Edits to an antibody Fv on the helical face of an HPt domain-containing protein from a Planctomycetota bacterium

A single loop arginine is the most distinctive feature of this site, a positive charge at the edge of a helical surface made largely of small and nonpolar residues. It belongs to an HPt domain-containing protein from a Planctomycetota bacterium; HPt domains typically relay phosphoryl groups in bacterial signalling. The binder is an antibody Fv, with one heavy-chain and one light-chain variable domain. Every structure and every binding effect described here is computed; none is measured. Residue numbers run sequentially along each chain as shown.

Target sequence: MNQHPAFDHQRINSLTELFGNSDAVRDLYIEFLDSCPERLAVIKQGVIDRRADLIEFAAHAIHGTSANIGVLNIEETSAAIQSVAHQHQFALVGAYVSELEEQIDGLREHIDLRAVI
Starting sequence, heavy-chain then light-chain: VH: DVQLQESGPSLVKPSQTLSLTCSVTGDSITSNSWSWIRKFPGNRLEYMGYVDHLGNTYYNPSLKSRISITRDTSKNQYYLDLNSVTTEDTATYYCANEDLDYWGQGTLVTVSA VL: DIVLTQSPATLSVTPGNSVSLSCRASQSVSFVLHWYQQKSHESPRLLIKFADYLDSGIPSRFSGSGSGTDFTLSINSVETEDFGMYFCQQSAQLVGTFGGGTKLEIK

Predicted structure:
């Protein structure tokens, strides 16, 4: 089942102050979520082809954005993917991809049910 | 091409340790991950565990108090030790690579008094 | 543990006909579901990796589909050499699990 998102509320509050409204922050989350399918597809293809460079590149993108918008569980899992891909532990990458998908689905569900984070 | 071959006893008594060797040719033992899988009578397959290219081991939880997978890089071999066997451990044992696309021919091990 | 339930347990087919074999997971395995064939007195043979990727050298009459919990192996126009056992295997866990198998036999 999907995982409940884990938020960095200090980060989210900082973003809300920077943009001056919570709608702008919610739009960043929507933009992040809309970018995830393509990046996941690259990670999955990297697992199939045993291409650590592709896995690291796409996982880095998810990690950087999730850290910037304050989604702690996705940030942690995408960092783990980068680490194990760097060590060519492709079986572990596959397991983490399954977890990452549950986390992304949980975040989408959270955002769909709410007007603000 | 990568080839794997199991070797070891075909008969082991209950309470003893089942020890098997997988000899690998066509690849270095340290450049891949290597697995042990067994097939019970009745066609049930069980993934027993594997050792990765870094030397880390991962064991089936149902076996982890009894199983040990090790390797010898100078001989290009890896090993299965299964302690305290019972008749329920009677199976055909296979070695295989991580992707399970190269398999040994299998060796039947019978556990009987 | 993730349980893989294969159905049917036995499937009788006349050569030339097409069949579909099912594998259902007790929880999501994402895309990391693989299919193997094992004929009598042979070692298992990888057919399909990552749900729908045909392994090198496998005839195109084999195909796979599905994601998450429901997966299908299809054999278009079964040949006499295709009879035997078929297993699914998940690698979404550190040590994956196998399904109970489907026996494909001549009708």

In the starting model, that arginine, target R50, forms salt bridges with heavy-chain E98 and D99 in CDR-H3. Heavy-chain CDR-H2 covers the neighbouring loop: D52 hydrogen-bonds to target Q89, H53 hydrogen-bonds to the backbone of Q87, and L54 lies against both glutamines. The light chain covers the helices. Its F31 sits among target K44, V47 and V97, F50 meets V47 and I48, Y53 meets I48, V32 touches G94, L94 touches L92, and S30 contacts S98 and hydrogen-bonds to E101.

The first candidate carries two light-chain edits, S30R in CDR-L1 and Y53L in CDR-L2. Predicted binding is weaker, and the parent sequence stays as it was. The parent S30 is a small polar residue beside target S98 and E101, while Y53 rests on I48. Neither replacement has a reliable modelled placement. Arginine's charge could suit E101, so its bulk may be the difficulty, but the two edits cannot be separated.

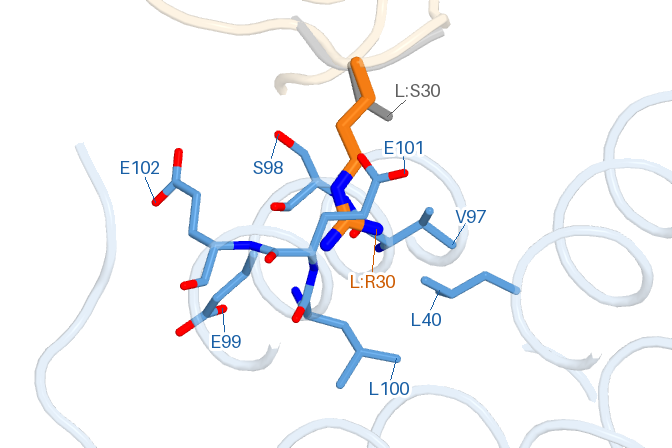
Light-chain S30R, laid onto the earlier design's pose, near target S98, E101 and E102, with the old side chain gray, the new one orange and the target's residues blue. Each close-up shows one of several predicted models, with close polar atoms joined by dashes; the description keeps to bonds found in a majority of the models.

The next candidate combines heavy-chain Y50Q in CDR-H2 with light-chain F31L and Y53L. The modelled interaction gets weaker, and none of the three edits is kept. Y50 only grazes target A91, whereas F31 is buried against K44, V47 and V97, and Y53 against I48. No dependable contacts can be read for the new side chains. Losing two aromatic rings from a nonpolar surface plausibly contributes, though the shares are unknown.

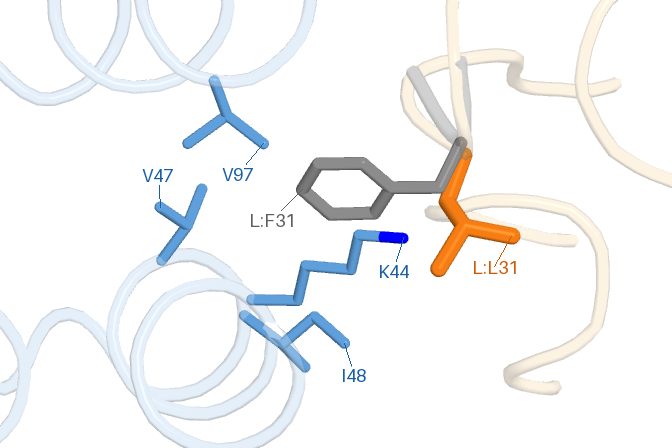
Light-chain F31L, laid onto the earlier design's pose, with target K44, V47, I48 and V97.

Another candidate pairs heavy-chain L54M in CDR-H2 with light-chain V29I in CDR-L1. Predicted binding is weaker again, and the parent sequence is unchanged. L54 lies against target Q87 and Q89, while V29 makes only marginal contact with S98. Both edits swap one nonpolar side chain for another, so polarity offers no explanation, and the model gives no trustworthy new contacts that would supply one.

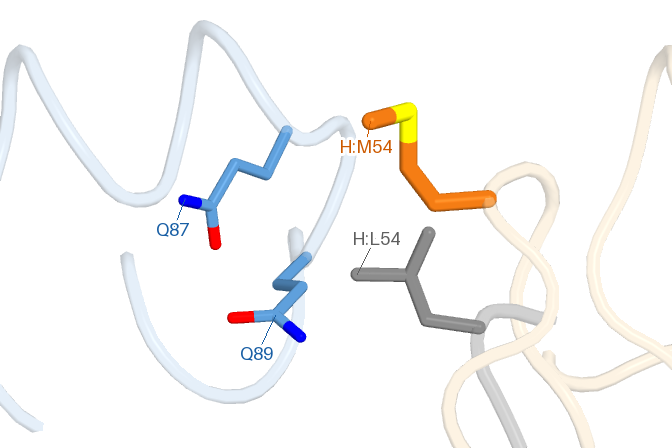
Heavy-chain L54M with target Q87 and Q89.

Three light-chain edits come next: F31V in CDR-L1, F50M in CDR-L2 and A92I in CDR-L3. The modelled interaction gets weaker, and the parent sequence carries on. F31 and F50 are neighbours over the same patch, sharing target V47, with K44 and V97 on one side and I48 on the other; A92 just reaches A95. The new residues are not placed with confidence. Removing both rings probably reduces the nonpolar cover, but A92I may also matter.

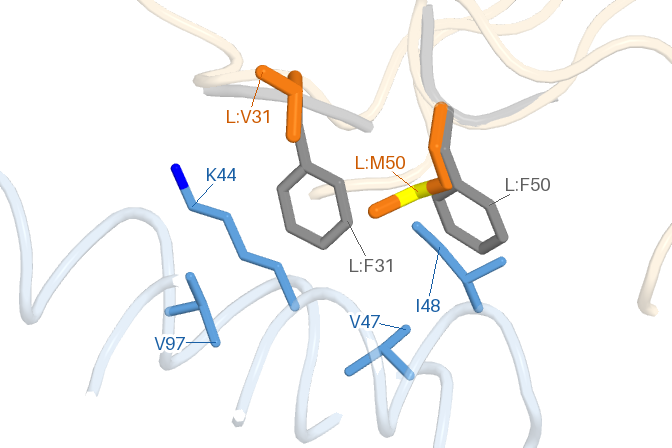
Light-chain F31V and F50M, laid onto the earlier design's pose, with target K44, V47, I48 and V97.

The following candidate joins heavy-chain Y50M with light-chain F31Y and S91G, the last in CDR-L3. Predicted binding is weaker, so all three edits are dropped. Y50 and S91 have only slight contact with target A91, leaving F31 as the substantial contact being altered. Tyrosine keeps the ring but adds a polar hydroxyl, which may sit poorly among V47 and V97. The model does not resolve where it goes, and the other two edits remain possible contributors.

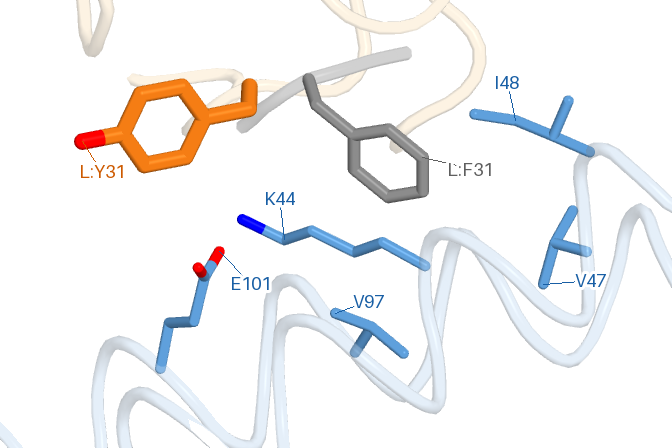
Light-chain F31Y with target K44, V47, I48, V97 and E101.

A single edit, heavy-chain Y58W in CDR-H2, is tried on its own. The modelled interaction gets weaker, and Y58 is retained. In the parent this tyrosine lightly touches target Q89 and L92. Tryptophan is larger and also aromatic, yet it has no settled position in the model. Its extra bulk may be hard to fit here.

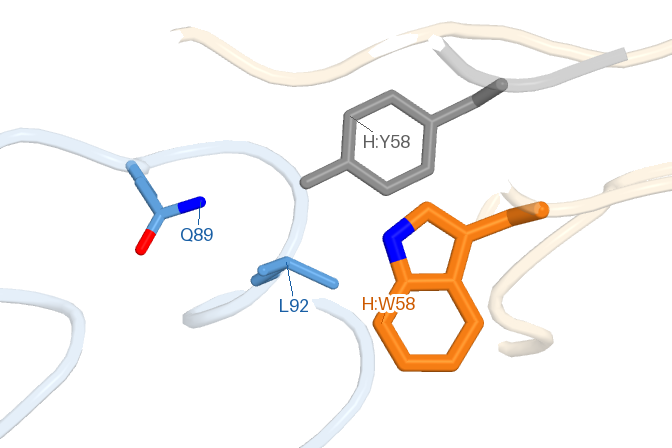
Heavy-chain Y58W with target Q89 and L92.

The next candidate changes both light-chain phenylalanines, F31L and F50L. Predicted binding is weaker, and both aromatic residues stay in the parent sequence. Together they cover target K44, V47, I48 and V97. Leucine is nonpolar too, so the likelier loss is the breadth of the flat rings rather than greasiness as such. The modelled leucines have no reliable contacts, and the pair does not show which position matters more.

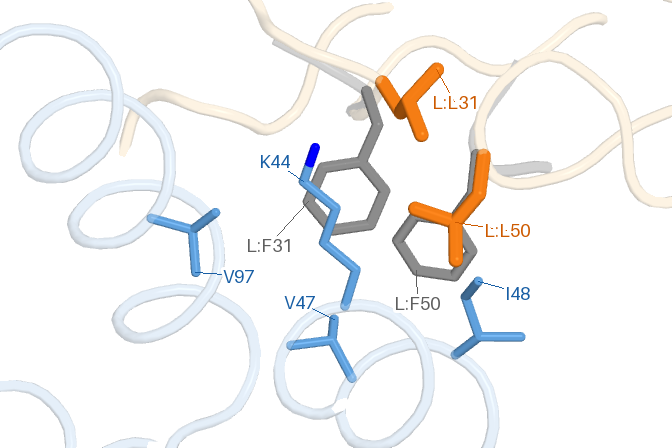
Light-chain F31L and F50L, laid onto the earlier design's pose, with target K44, V47, I48 and V97.

Light-chain Y53H, in CDR-L2, is tested alone. The modelled interaction gets stronger, and H53 enters the parent sequence. Tyrosine and histidine both rest on target I48, so this contact survives the change to a smaller aromatic ring. Elsewhere, heavy-chain E98 loses its salt bridge with R50, while D99 keeps its own. The listed contacts therefore do not explain the gain.

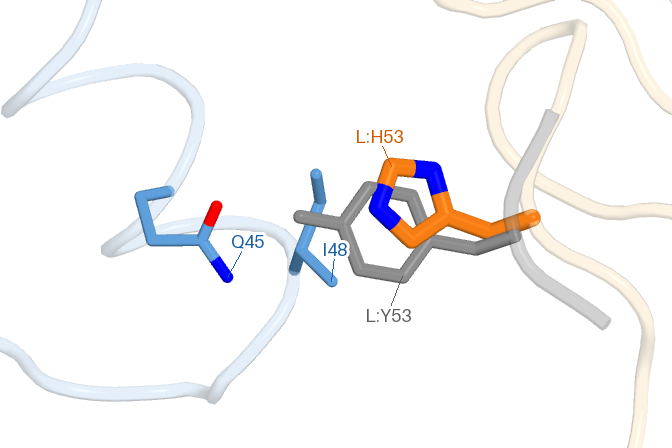
Light-chain Y53H with target Q45 and I48.

On this new parent, light-chain F31V is tried without companions. Predicted binding is far weaker, and F31 remains. The phenylalanine now contacts target I48 as well as K44, V47 and V97. Valine is nonpolar but much smaller, and probably cannot cover all four; its own position is left uncertain by the model. With only this edit present, the large loss belongs to position 31.

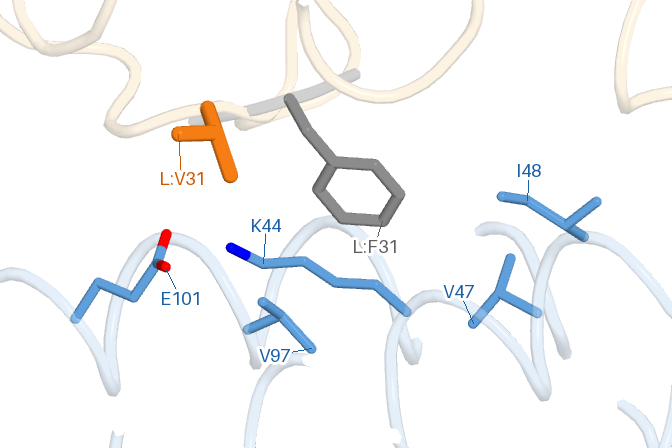
Light-chain F31V with target K44, V47, I48, V97 and E101.

The same position then receives a polar side chain, light-chain F31Q. The modelled interaction gets far weaker, and the parent sequence is kept. F31 again starts from its contacts with target K44, V47, I48 and V97. Glutamine is longer than valine but brings an uncharged polar amide to a mostly nonpolar patch, which is a likely reason for the loss. No confident contacts replace those of the ring.

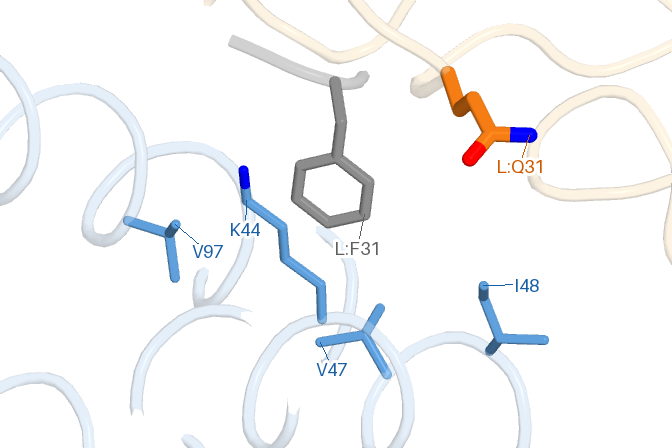
Light-chain F31Q with target K44, V47, I48 and V97.

Light-chain S30Y, next door in CDR-L1, is also a lone edit. Predicted binding is far weaker, and S30 stays. The serine touches target S98 and hydrogen-bonds to E101. Tyrosine still has a hydroxyl but adds a large ring, so crowding is a reasonable inference. The model offers no firm placement for it.

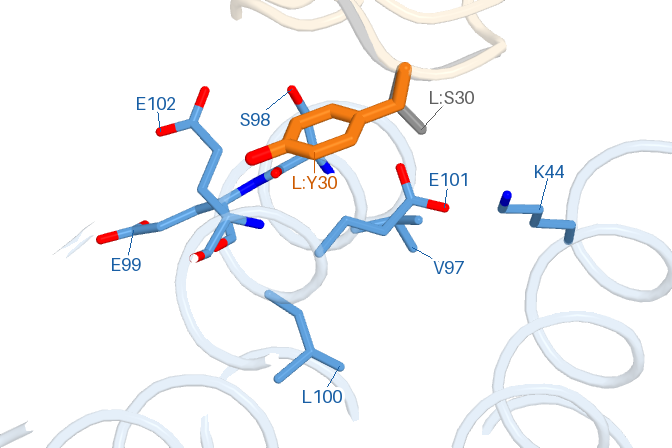
Light-chain S30Y, laid onto the earlier design's pose, near target V97, S98, E101 and E102.

Light-chain Q93P, in CDR-L3, follows. Predicted binding is essentially unchanged, and the edit is not carried forward. Glutamine and proline alike make only fringe contact with target A95, which fits a neutral result. The heavy-chain E98 salt bridge with R50 reappears in this model, yet brings no visible benefit.

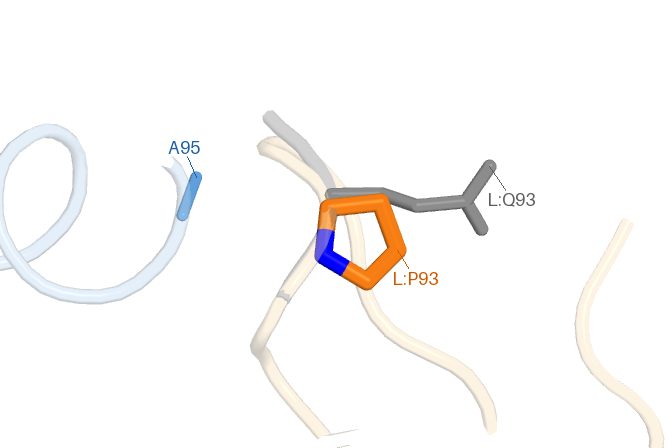
Light-chain Q93P with target A95.

Two adjacent heavy-chain edits in CDR-H2, H53F and L54Y, are made together. The modelled interaction gets far weaker, and neither is adopted. H53 hydrogen-bonds to the backbone of target Q87 and lies against H88 and Q89; L54 covers Q87 and Q89. Phenylalanine cannot make a side-chain hydrogen bond, so that loss may contribute. Neither new residue is confidently positioned, and the effect of L54Y cannot be isolated.

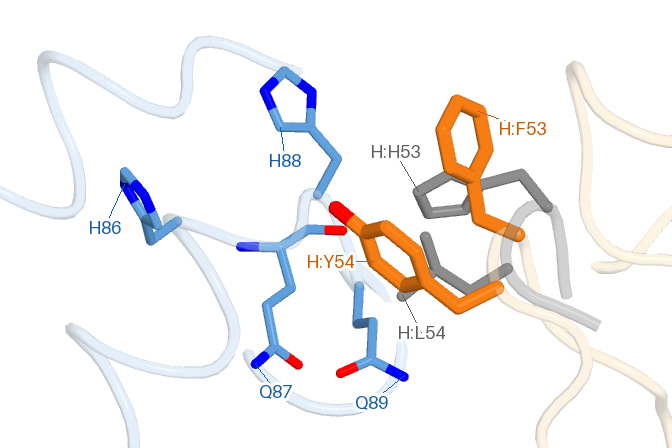
Heavy-chain H53F and L54Y with target H86, Q87, H88 and Q89.

The next candidate combines light-chain V32N in CDR-L1 with S91T in CDR-L3. The modelled interaction gets stronger, and both edits join the parent sequence. V32 simply touches target G94; N32 keeps that contact and adds a hydrogen bond to the G94 backbone, a plausible source of the gain. T91 retains marginal contact with A95 but not with A91 or G94. A hydrogen bond from the backbone of light-chain S28 to S98 is lost. The pair was not tested apart.

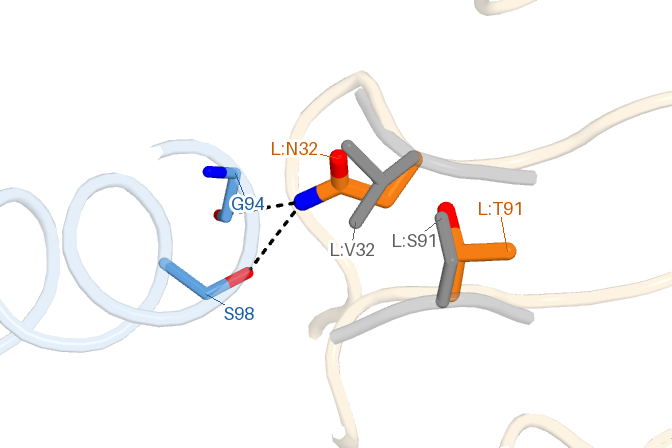
Light-chain V32N and S91T with target G94 and S98.

Heavy-chain Y50F and light-chain F31T are then introduced together. Predicted binding is far weaker, and the parent sequence stands. Y50 barely meets target A91, while F31 spans K44, V47, I48 and V97. Threonine is small and partly polar, a doubtful substitute for a ring on this patch. Neither replacement is modelled with confidence, and Y50F may have a share in the loss.

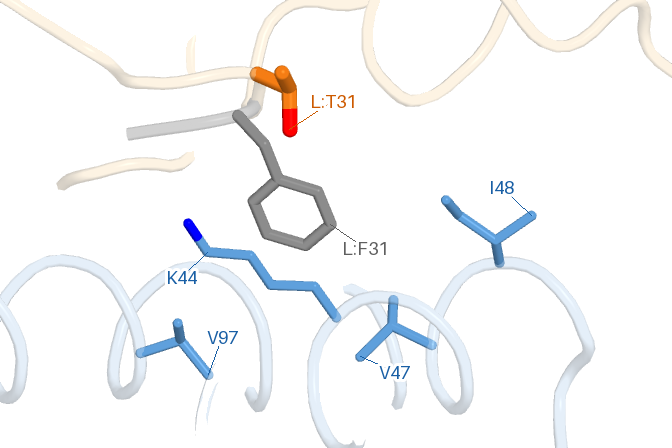
Light-chain F31T with target K44, V47, I48 and V97.

Another candidate carries heavy-chain S33G in CDR-H1, with light-chain D55E in CDR-L2 and V95P in CDR-L3. Predicted binding is stronger, and all three edits are carried forward. None of these positions has a steady target contact before or after. The visible change is at light-chain L94, which now lies against target A91 and A95 as well as L92. V95P is its immediate neighbour and may influence it, but the three edits cannot be ranked.

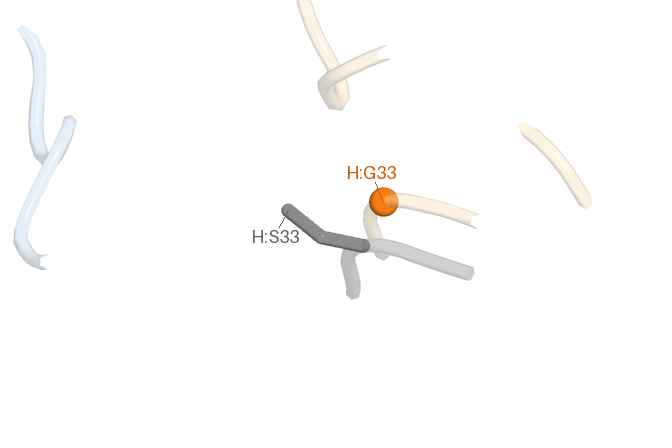
Heavy-chain S33G, with no target residue close enough to be drawn.

This last parent is the best design overall, with predicted binding far stronger than at the start. It carries heavy-chain S33G and light-chain V32N, Y53H, D55E, S91T and V95P. Confidence in its modelled interface is moderate.

Final sequence, heavy-chain then light-chain: VH: DVQLQESGPSLVKPSQTLSLTCSVTGDSITSNGWSWIRKFPGNRLEYMGYVDHLGNTYYNPSLKSRISITRDTSKNQYYLDLNSVTTEDTATYYCANEDLDYWGQGTLVTVSA VL: DIVLTQSPATLSVTPGNSVSLSCRASQSVSFNLHWYQQKSHESPRLLIKFADHLESGIPSRFSGSGSGTDFTLSINSVETEDFGMYFCQQTAQLPGTFGGGTKLEIK

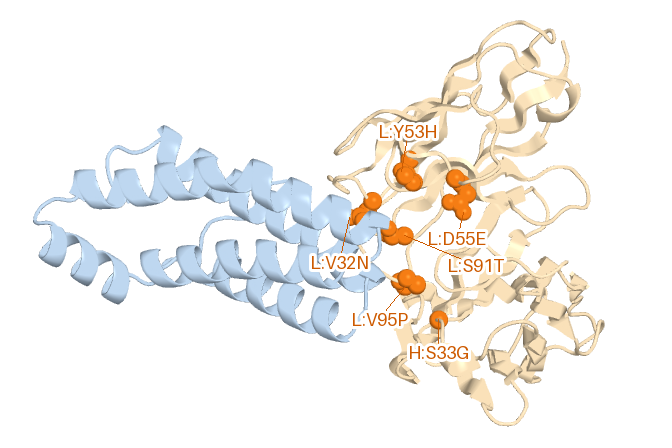
The whole final complex, with the target pale blue, the binder pale orange and the side chains that differ from the start shown as orange spheres.

For this target, the predictions favor a broad aromatic side chain at light-chain position 31, over K44, V47, I48 and V97. Valine and glutamine each cost much predicted binding on their own, and leucine, tyrosine and threonine appear only in weaker combinations. F50 extends the same cover over V47 and I48, but was never changed without F31. Beside them, position 53 favors histidine over tyrosine against I48.

Light-chain position 30 favors a small polar residue near S98 and E101; tyrosine alone is strongly disfavored, and arginine was seen only alongside another edit. Asparagine at position 32 looks suitable for the G94 backbone, with credit shared with S91T. L94 gives nonpolar cover over A91, L92 and A95.

On the heavy chain, the models favor keeping H53 and L54 at the Q87 to Q89 loop, although their replacements came only in combinations, and keeping Y58 rather than tryptophan. D52 pairs with Q89, and D99 supplies the acid that R50 invites, though neither was varied. The second acid, E98, gains and loses its salt bridge without a matching change in predicted binding. The clearest things to avoid are shrinking or adding polarity at light-chain F31 and adding bulk at S30.